Editing a minibinder against Croceibacterium atlanticum galactoside O-acetyltransferase

A methionine on the target's N-terminal helix marked the site, which ran along that helix and onto a neighboring strand. The target was galactoside O-acetyltransferase from Croceibacterium atlanticum, or possibly one domain of it, and the binder had 91 residues. Nothing was measured: every structure and outcome came from prediction.

Target sequence: MTTSMRLRLLRAAGATIDPGAFVEAGISVVAGRISIGARSYINRQCLLDARGGIEIGENTLVGPRVSFLTATHPVMPDTPRAGPVVYESITVGSNAWIGAAATLLPGCEVGDGCVVAAGSIVRGKLAPNTLHAGVPAVCKRSLAPLTPQLAQAG

Starting binder: MFRVRLLRIEDGEERVLENVIFPDDDDAGRDAAVDAARIAFAGERDDPDLRAVVLDEDGRRILVLRPKPGDGDDERNVETVEDDDDDDDDR

Predicted starting complex, target first:
Amino acid sequence: MTTSMRLRLLRAAGATIDPGAFVEAGISVVAGRISIGARSYINRQCLLDARGGIEIGENTLVGPRVSFLTATHPVMPDTPRAGPVVYESITVGSNAWIGAAATLLPGCEVGDGCVVAAGSIVRGKLAPNTLHAGVPAVCKRSLAPLTPQLAQAG
Amino acid sequence: MFRVRLLRIEDGEERVLENVIFPDDDDAGRDAAVDAARIAFAGERDDPDLRAVVLDEDGRRILVLRPKPGDGDDERNVETVEDDDDDDDDR
Repeated sequence: MTTSMRLRLLRAAGATIDPGAFVEAGISVVAGRISIGARSYINRQCLLDARGGIEIGENTLVGPRVSFLTATHPVMPDTPRAGPVVYESITVGSNAWIGAAATLLPGCEVGDGCVVAAGSIVRGKLAPNTLHAGVPAVCKRSLAPLTPQLAQAG
Repeated sequence: MFRVRLLRIEDGEERVLENVIFPDDDDAGRDAAVDAARIAFAGERDDPDLRAVVLDEDGRRILVLRPKPGDGDDERNVETVEDDDDDDDDR
């Protein structure tokens, strides 16, 4: 019952949560468009600031304390230093693994099969099947493309 | 902005199960938050320790929902306690 109550609240806040997806209790959400694909896992203490829109594909694992930040401010030459807020969406593909405490910045696109190391700050577009780490995250190596699991014939 | 928190009372302490921010700061934002809290809490009767709370920008609780043992069978059995009193008594 508690899980159903939480999912109803998330959906009322703009979330579409596909079958088999699991969202742990204890996350923080700023209401907006959120799409969580089938069998994806959102760990505890994540922040989903969905004002710019968040899309997460299927079978993606999001570690604890990951922040999806869709709002930022331009740096102004005058007072105040932070200009008017701007929003940009975040897309995380399918079969990705976002390590604990990573920060996804506005406008970033994490390709299918990517691994983002814990604590990384992600900006820009990450090519599919690559491992990224650091502040800012940079590509460390390519990963083998994921093979769909096939049912064993007879 | 308005916040909806789903809580569980454990050993006299509130444990936050979910925290959702509705970013509009006008009547539409308040209504969206209140509607979401009511939708989330609809029909909850089995766990007396659950709460849904709507907070305004100052942290004032403007709606508190908790399970109410049924003396009827409609959705209004969920007890609603609103902190509508903006008098200085609370400040």

At the start, the binder's first helix and several strand residues lay against target Met5, Arg6, Arg8, Leu9, Ala12 and Ala13. Its second strand made backbone hydrogen bonds with target Val29 and Ala31. All edits refer to binder positions.

Design 1. L50Y replaced a leucine in the binder's third strand that rested against target Met5. The substitution was predicted to be neutral for affinity, and the starting binder remained the best design so far. Tyrosine also packed against Met5, and binder Ala42 gained a backbone hydrogen bond to target Arg8. The ring apparently did the same job as leucine.

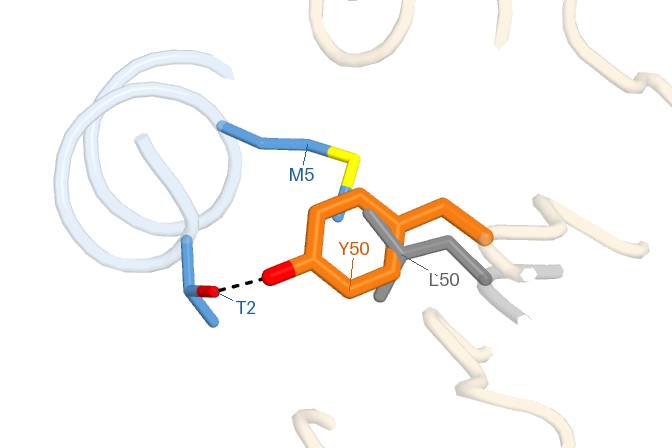
L50Y beside target Thr2 and Met5, with the old side chain gray, the new one orange and target residues blue. Only one of the repeated predictions is pictured each time, with dashes for its possible hydrogen bonds; a bond that most other predictions lack is treated as absent in the text.

Design 2. L17Q changed a second-strand leucine that only grazed target Thr2, Arg6 and Gly26. Against the best design so far, the computed outcome was flat, and leucine stayed. Glutamine met target Met1 and formed a backbone hydrogen bond with Gly26. Binder Glu18 also bonded to Gly26 but lost target Leu9, so gains and losses may have canceled.

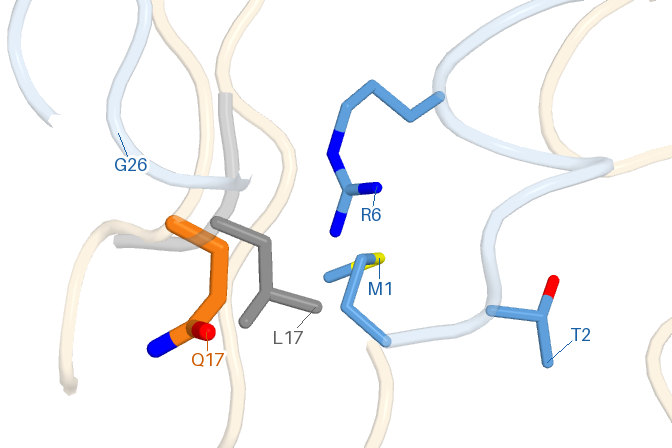
L17Q with target Met1, Thr2, Arg6 and Gly26.

Design 3. N19T altered a second-strand asparagine in marginal contact with target Ile27, Ser28 and Val29. Our model estimated that binding was essentially unchanged, and the edit was dropped. Threonine, which generally suits strands, made a backbone hydrogen bond with Val29. Such a bond needs no particular side chain, which may be why it brought no advantage.

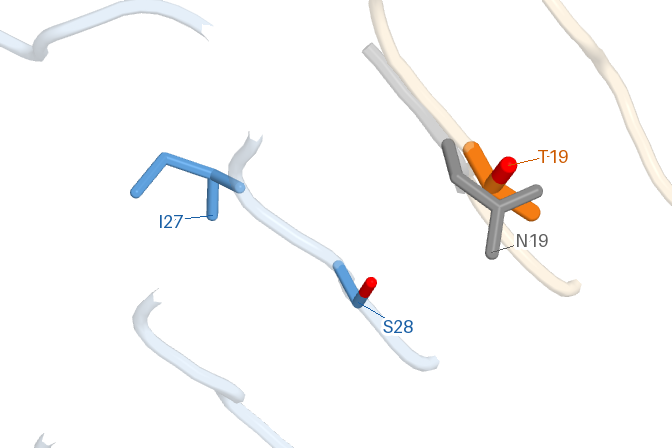
N19T with target Ile27 and Ser28.

Design 4. A36F put a ring in the binder's first helix, where alanine had touched target Ala12. The variant's predicted affinity was far lower than that of the best design so far, and it was discarded. The model could not place this binder reliably, leaving no contacts to interpret. Most likely the two helices approached too closely to admit phenylalanine.

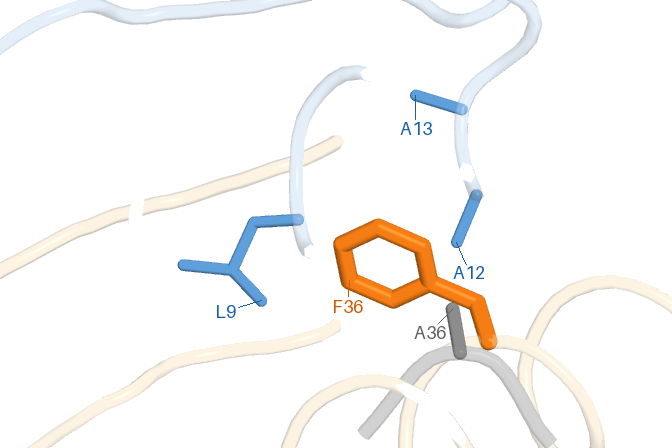
A36F with target Leu9, Ala12 and Ala13.

Design 5. L6A shortened a first-strand leucine that lay against target Met5, Arg6 and Leu9. With this edit the binder was expected to bind less tightly, so leucine was retained. Alanine reached only Met5, while binder Glu18 lost target Leu9 and binder Leu50 lost Met5. A methyl group was probably too small to fill the space and support its neighbors.

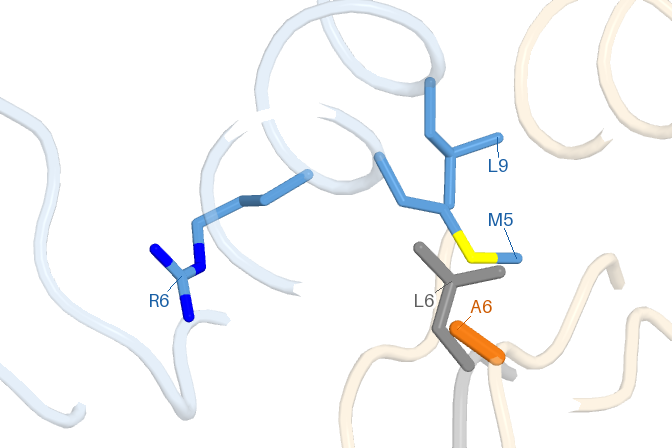
L6A with target Met5, Arg6 and Leu9.

Design 6. L6F enlarged the same leucine, on the same patch of target Met5, Arg6 and Leu9. The modelled interface bound worse, and the edit was set aside. Phenylalanine kept Met5 and Leu9 and reached target Met1, but gave up Arg6, and binder Glu18 again lost Leu9. With both a smaller and a larger residue doing worse, the position seemed to depend on leucine's shape.

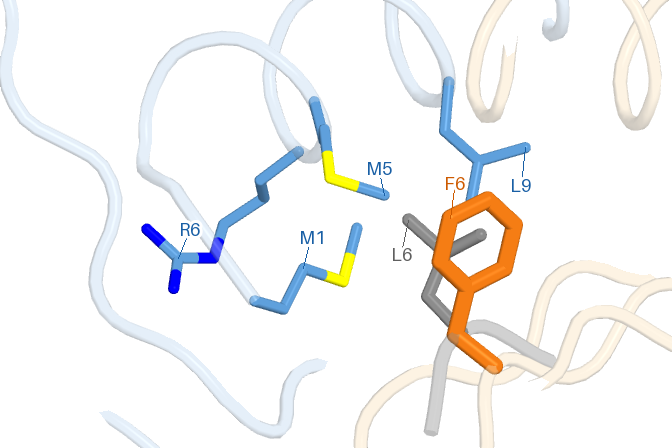
L6F with target Met1, Met5, Arg6 and Leu9.

Design 7. F41W replaced a first-helix phenylalanine that contacted target Met5. The substitution was predicted to enhance affinity, and this became the best design so far. Tryptophan stayed on Met5 and binder Arg45 joined it, although binder Glu44 lost both Met5 and its salt bridge with target Arg8. The broader ring may have covered the methionine better, as sulfur interacts well with aromatic faces, but the contacts alone did not explain the gain.

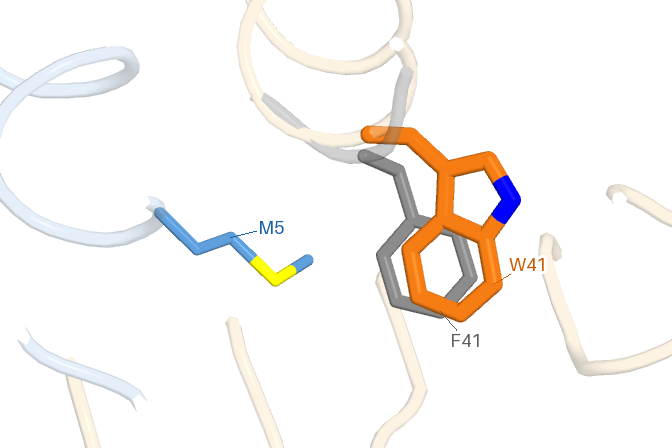
F41W with target Met5.

Design 8. E18L, made on the F41W binder, removed a second-strand glutamate that formed a salt bridge with target Arg6 and touched Leu9 and Leu10. The computed outcome was positive for binding, and F41W/E18L became the best design so far. Leucine packed against target Arg6, Leu9, Leu10 and Ile27. Binder Asn19 settled against target Ser28, while binder Val20 lost Val29. The spot was largely hydrophobic, so burying leucine between the target's helix and strand probably repaid the lost ion pair.

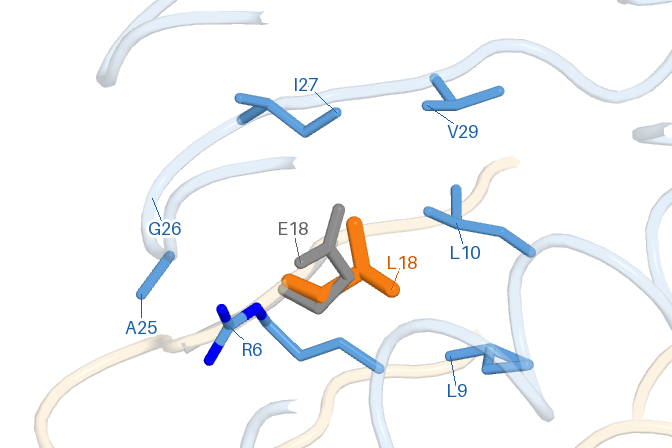
E18L with target Arg6, Leu9, Leu10, Ala25, Gly26, Ile27 and Val29.

Design 9. A52W changed a third-strand alanine that just brushed target Met5. Our model estimated that binding diminished, and alanine stayed. Tryptophan found no stable partner on the target. Some contacts appeared elsewhere, but binder Leu6 lost target Leu9, Trp41 lost Met5, and Leu50 shifted from Thr2 to Met5. The bulky ring may have displaced useful neighbors.

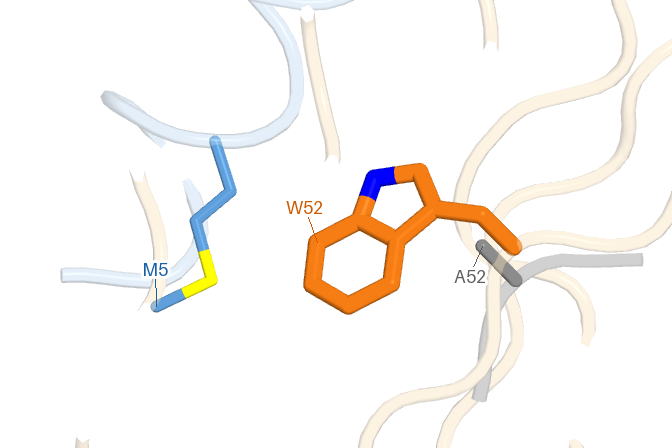
A52W with target Met5.

Design 10. P23V replaced the loop proline after the binder's second strand, which touched target Val30 and Arg51. Predicted affinity was about the same as for the best design so far, so proline was kept. Valine held Arg51 but not Val30, and binder Asn19 gained a hydrogen bond to target Ser28. Proline's rigidity did not appear essential here.

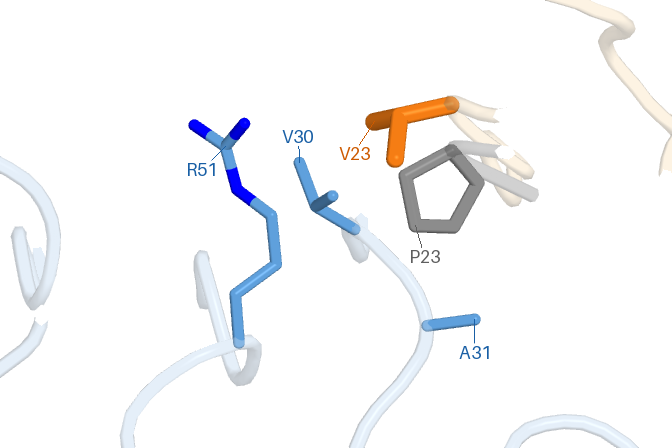
P23V with target Val30, Ala31 and Arg51.

Design 11. V4A trimmed a first-strand valine that sat against target Leu9. The binder was expected to bind about as tightly, and the edit was not adopted. Alanine still reached Leu9, and binder Ala40 gained packing against target Arg8. Valine's extra carbons apparently added little, perhaps because other binder residues also covered Leu9.

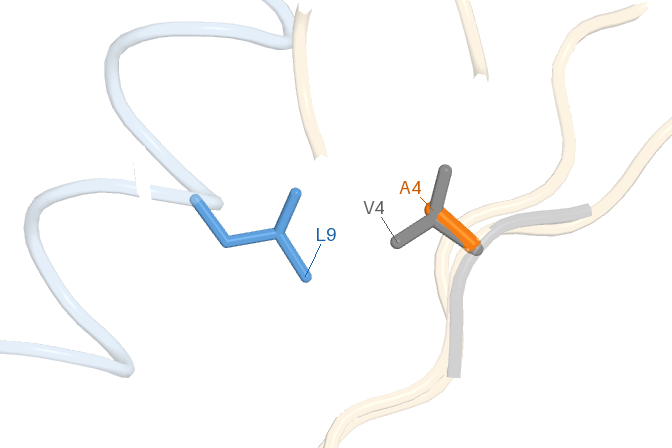
V4A with target Leu9.

Design 12. I39F exchanged a first-helix isoleucine that leaned on target Ala12. The modelled interface bound no differently, and isoleucine remained. Phenylalanine packed against target Arg8 and made a backbone hydrogen bond to it, while binder Ala40 lost its own such bond. Binder Val20 also reached target Ala13. This looked like a trade of comparable contacts.

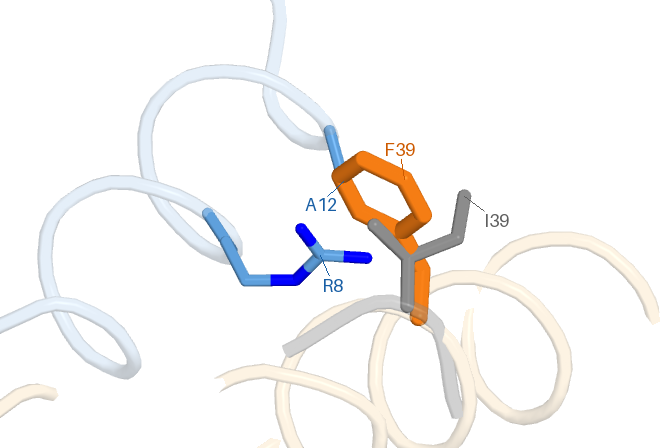
I39F with target Arg8 and Ala12.

Design 13. R51L changed the binder's third-strand arginine, which had only glancing contact with target Met5. The substitution was predicted to be neutral and was not carried forward. Leucine made no lasting contact with the target, suggesting that the position lay outside the working interface.

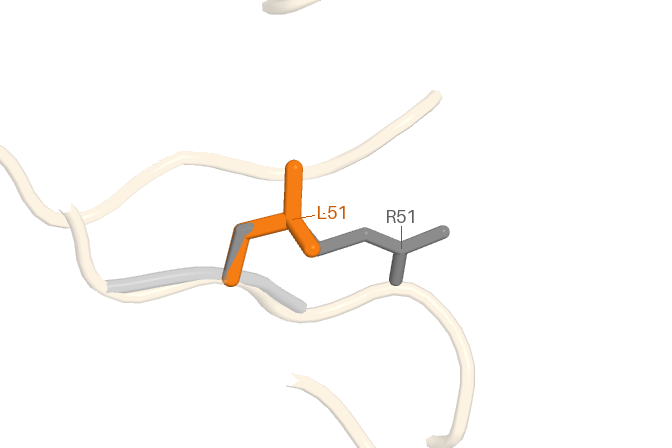
R51L, with no target residue near enough to be drawn.

Design 14. F22D introduced a charge in the binder's second strand, where phenylalanine had covered target Ala13 and Ala31. The computed outcome was negative for binding, and phenylalanine was retained. Aspartate had no consistent target contact, and binder Leu17 lost target Thr2. Alanine side chains offer a carboxylate nothing to pair with, so the edit probably gave up hydrophobic burial without compensation.

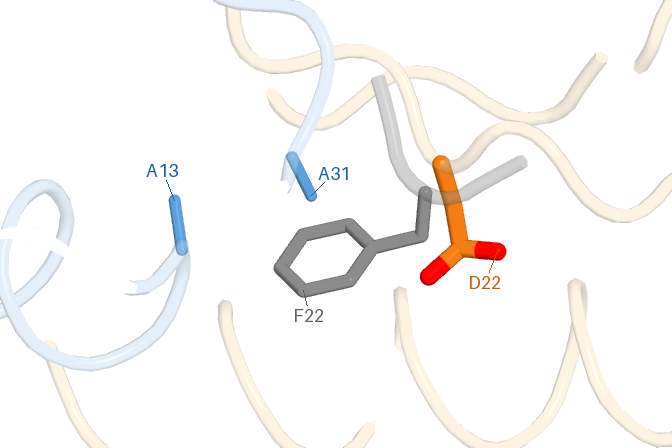
F22D with target Ala13 and Ala31.

Design 15. I21L altered a second-strand isoleucine that touched target Val30 and made backbone hydrogen bonds with Val29 and Ala31. Our model estimated no real change in binding, so isoleucine stayed. Leucine preserved all these interactions, while binder Met1 reached target Val30 and binder Val20 regained Val29. The backbone pairing probably mattered more than the side chain's branching.

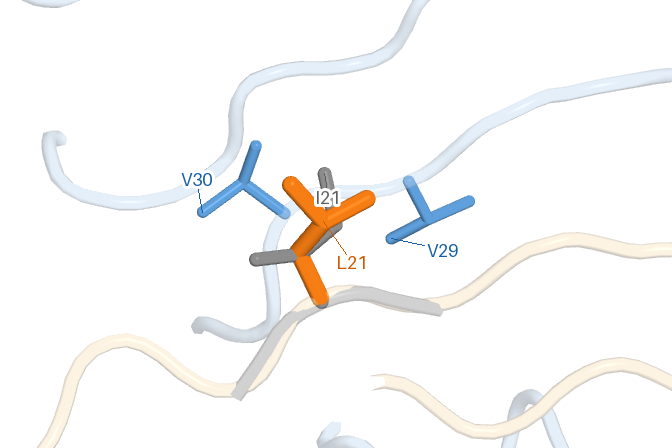
I21L with target Val29 and Val30.

Design 16. I21V shortened the same isoleucine, which lay on target Val30 and paired with Val29 and Ala31. Predicted affinity matched that of the best design so far, and the edit was not kept. Valine maintained the packing and hydrogen bonds, and binder Val20 again reached Val29. Any of these branched aliphatic residues seemed adequate.

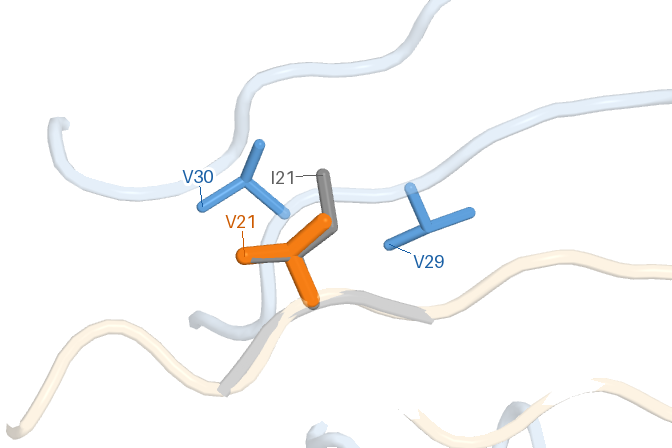
I21V with target Val29 and Val30.

Design 17. M1E replaced the binder's N-terminal methionine, a loop residue that skimmed target Arg51. The binder was expected to bind just as tightly, and methionine stayed. Despite the opposite charges, glutamate formed no persistent contact with the target. A chain end may be too mobile to hold a salt bridge.

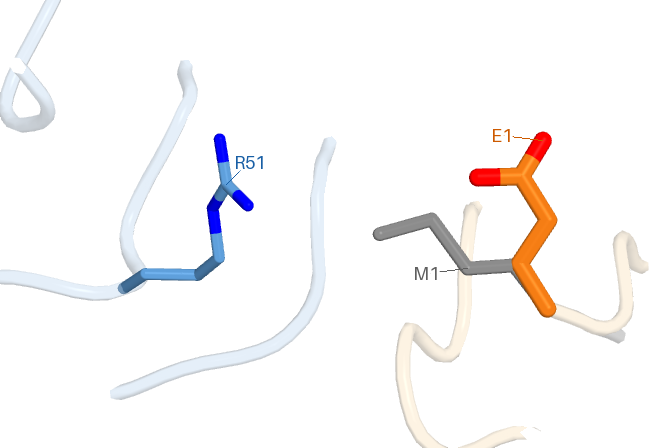
M1E with target Arg51.

The best design overall was F41W/E18L. It had a confidently modelled interface and was predicted to bind far better than the starting binder.

Final binder: MFRVRLLRIEDGEERVLLNVIFPDDDDAGRDAAVDAARIAWAGERDDPDLRAVVLDEDGRRILVLRPKPGDGDDERNVETVEDDDDDDDDR

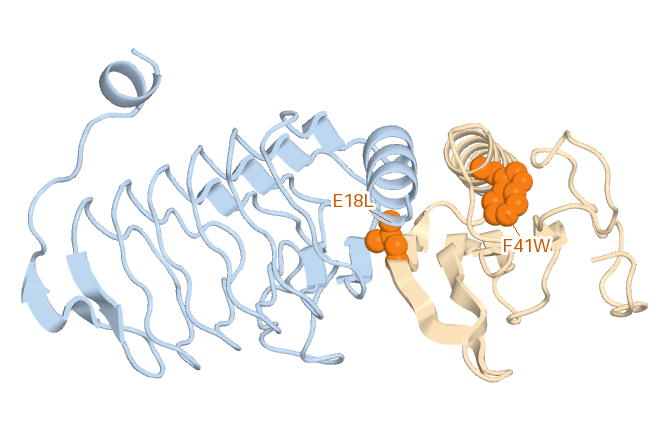
The final complex, with the target pale blue, the binder pale orange and the side chains changed from the start as orange spheres.

The predictions favored a binder that covered the target's N-terminal helix with well-fitted hydrophobic side chains while pairing its backbone with the target from Gly26 to Ala31. They preferred leucine at binder position 6, against target Met5, Arg6 and Leu9, and leucine at 18, against Arg6, Leu9, Leu10 and Ile27. They also favored tryptophan at 41 over target Met5, phenylalanine at 22 over Ala13 and Ala31, and a small residue at 36 opposite Ala12. Binder position 21 carried backbone pairing and accepted isoleucine, leucine or valine, while positions 1, 4, 17, 19, 23, 39, 50 and 51 each tolerated the one alternative tried.

The predictions argued against large rings at binder positions 36 and 52, against shrinking or enlarging Leu6, and against acidic residues on the hydrophobic patches facing positions 18 and 22. Salt bridges to target Arg6 and Arg8 appeared dispensable, since each was lost in an edit that improved predicted binding.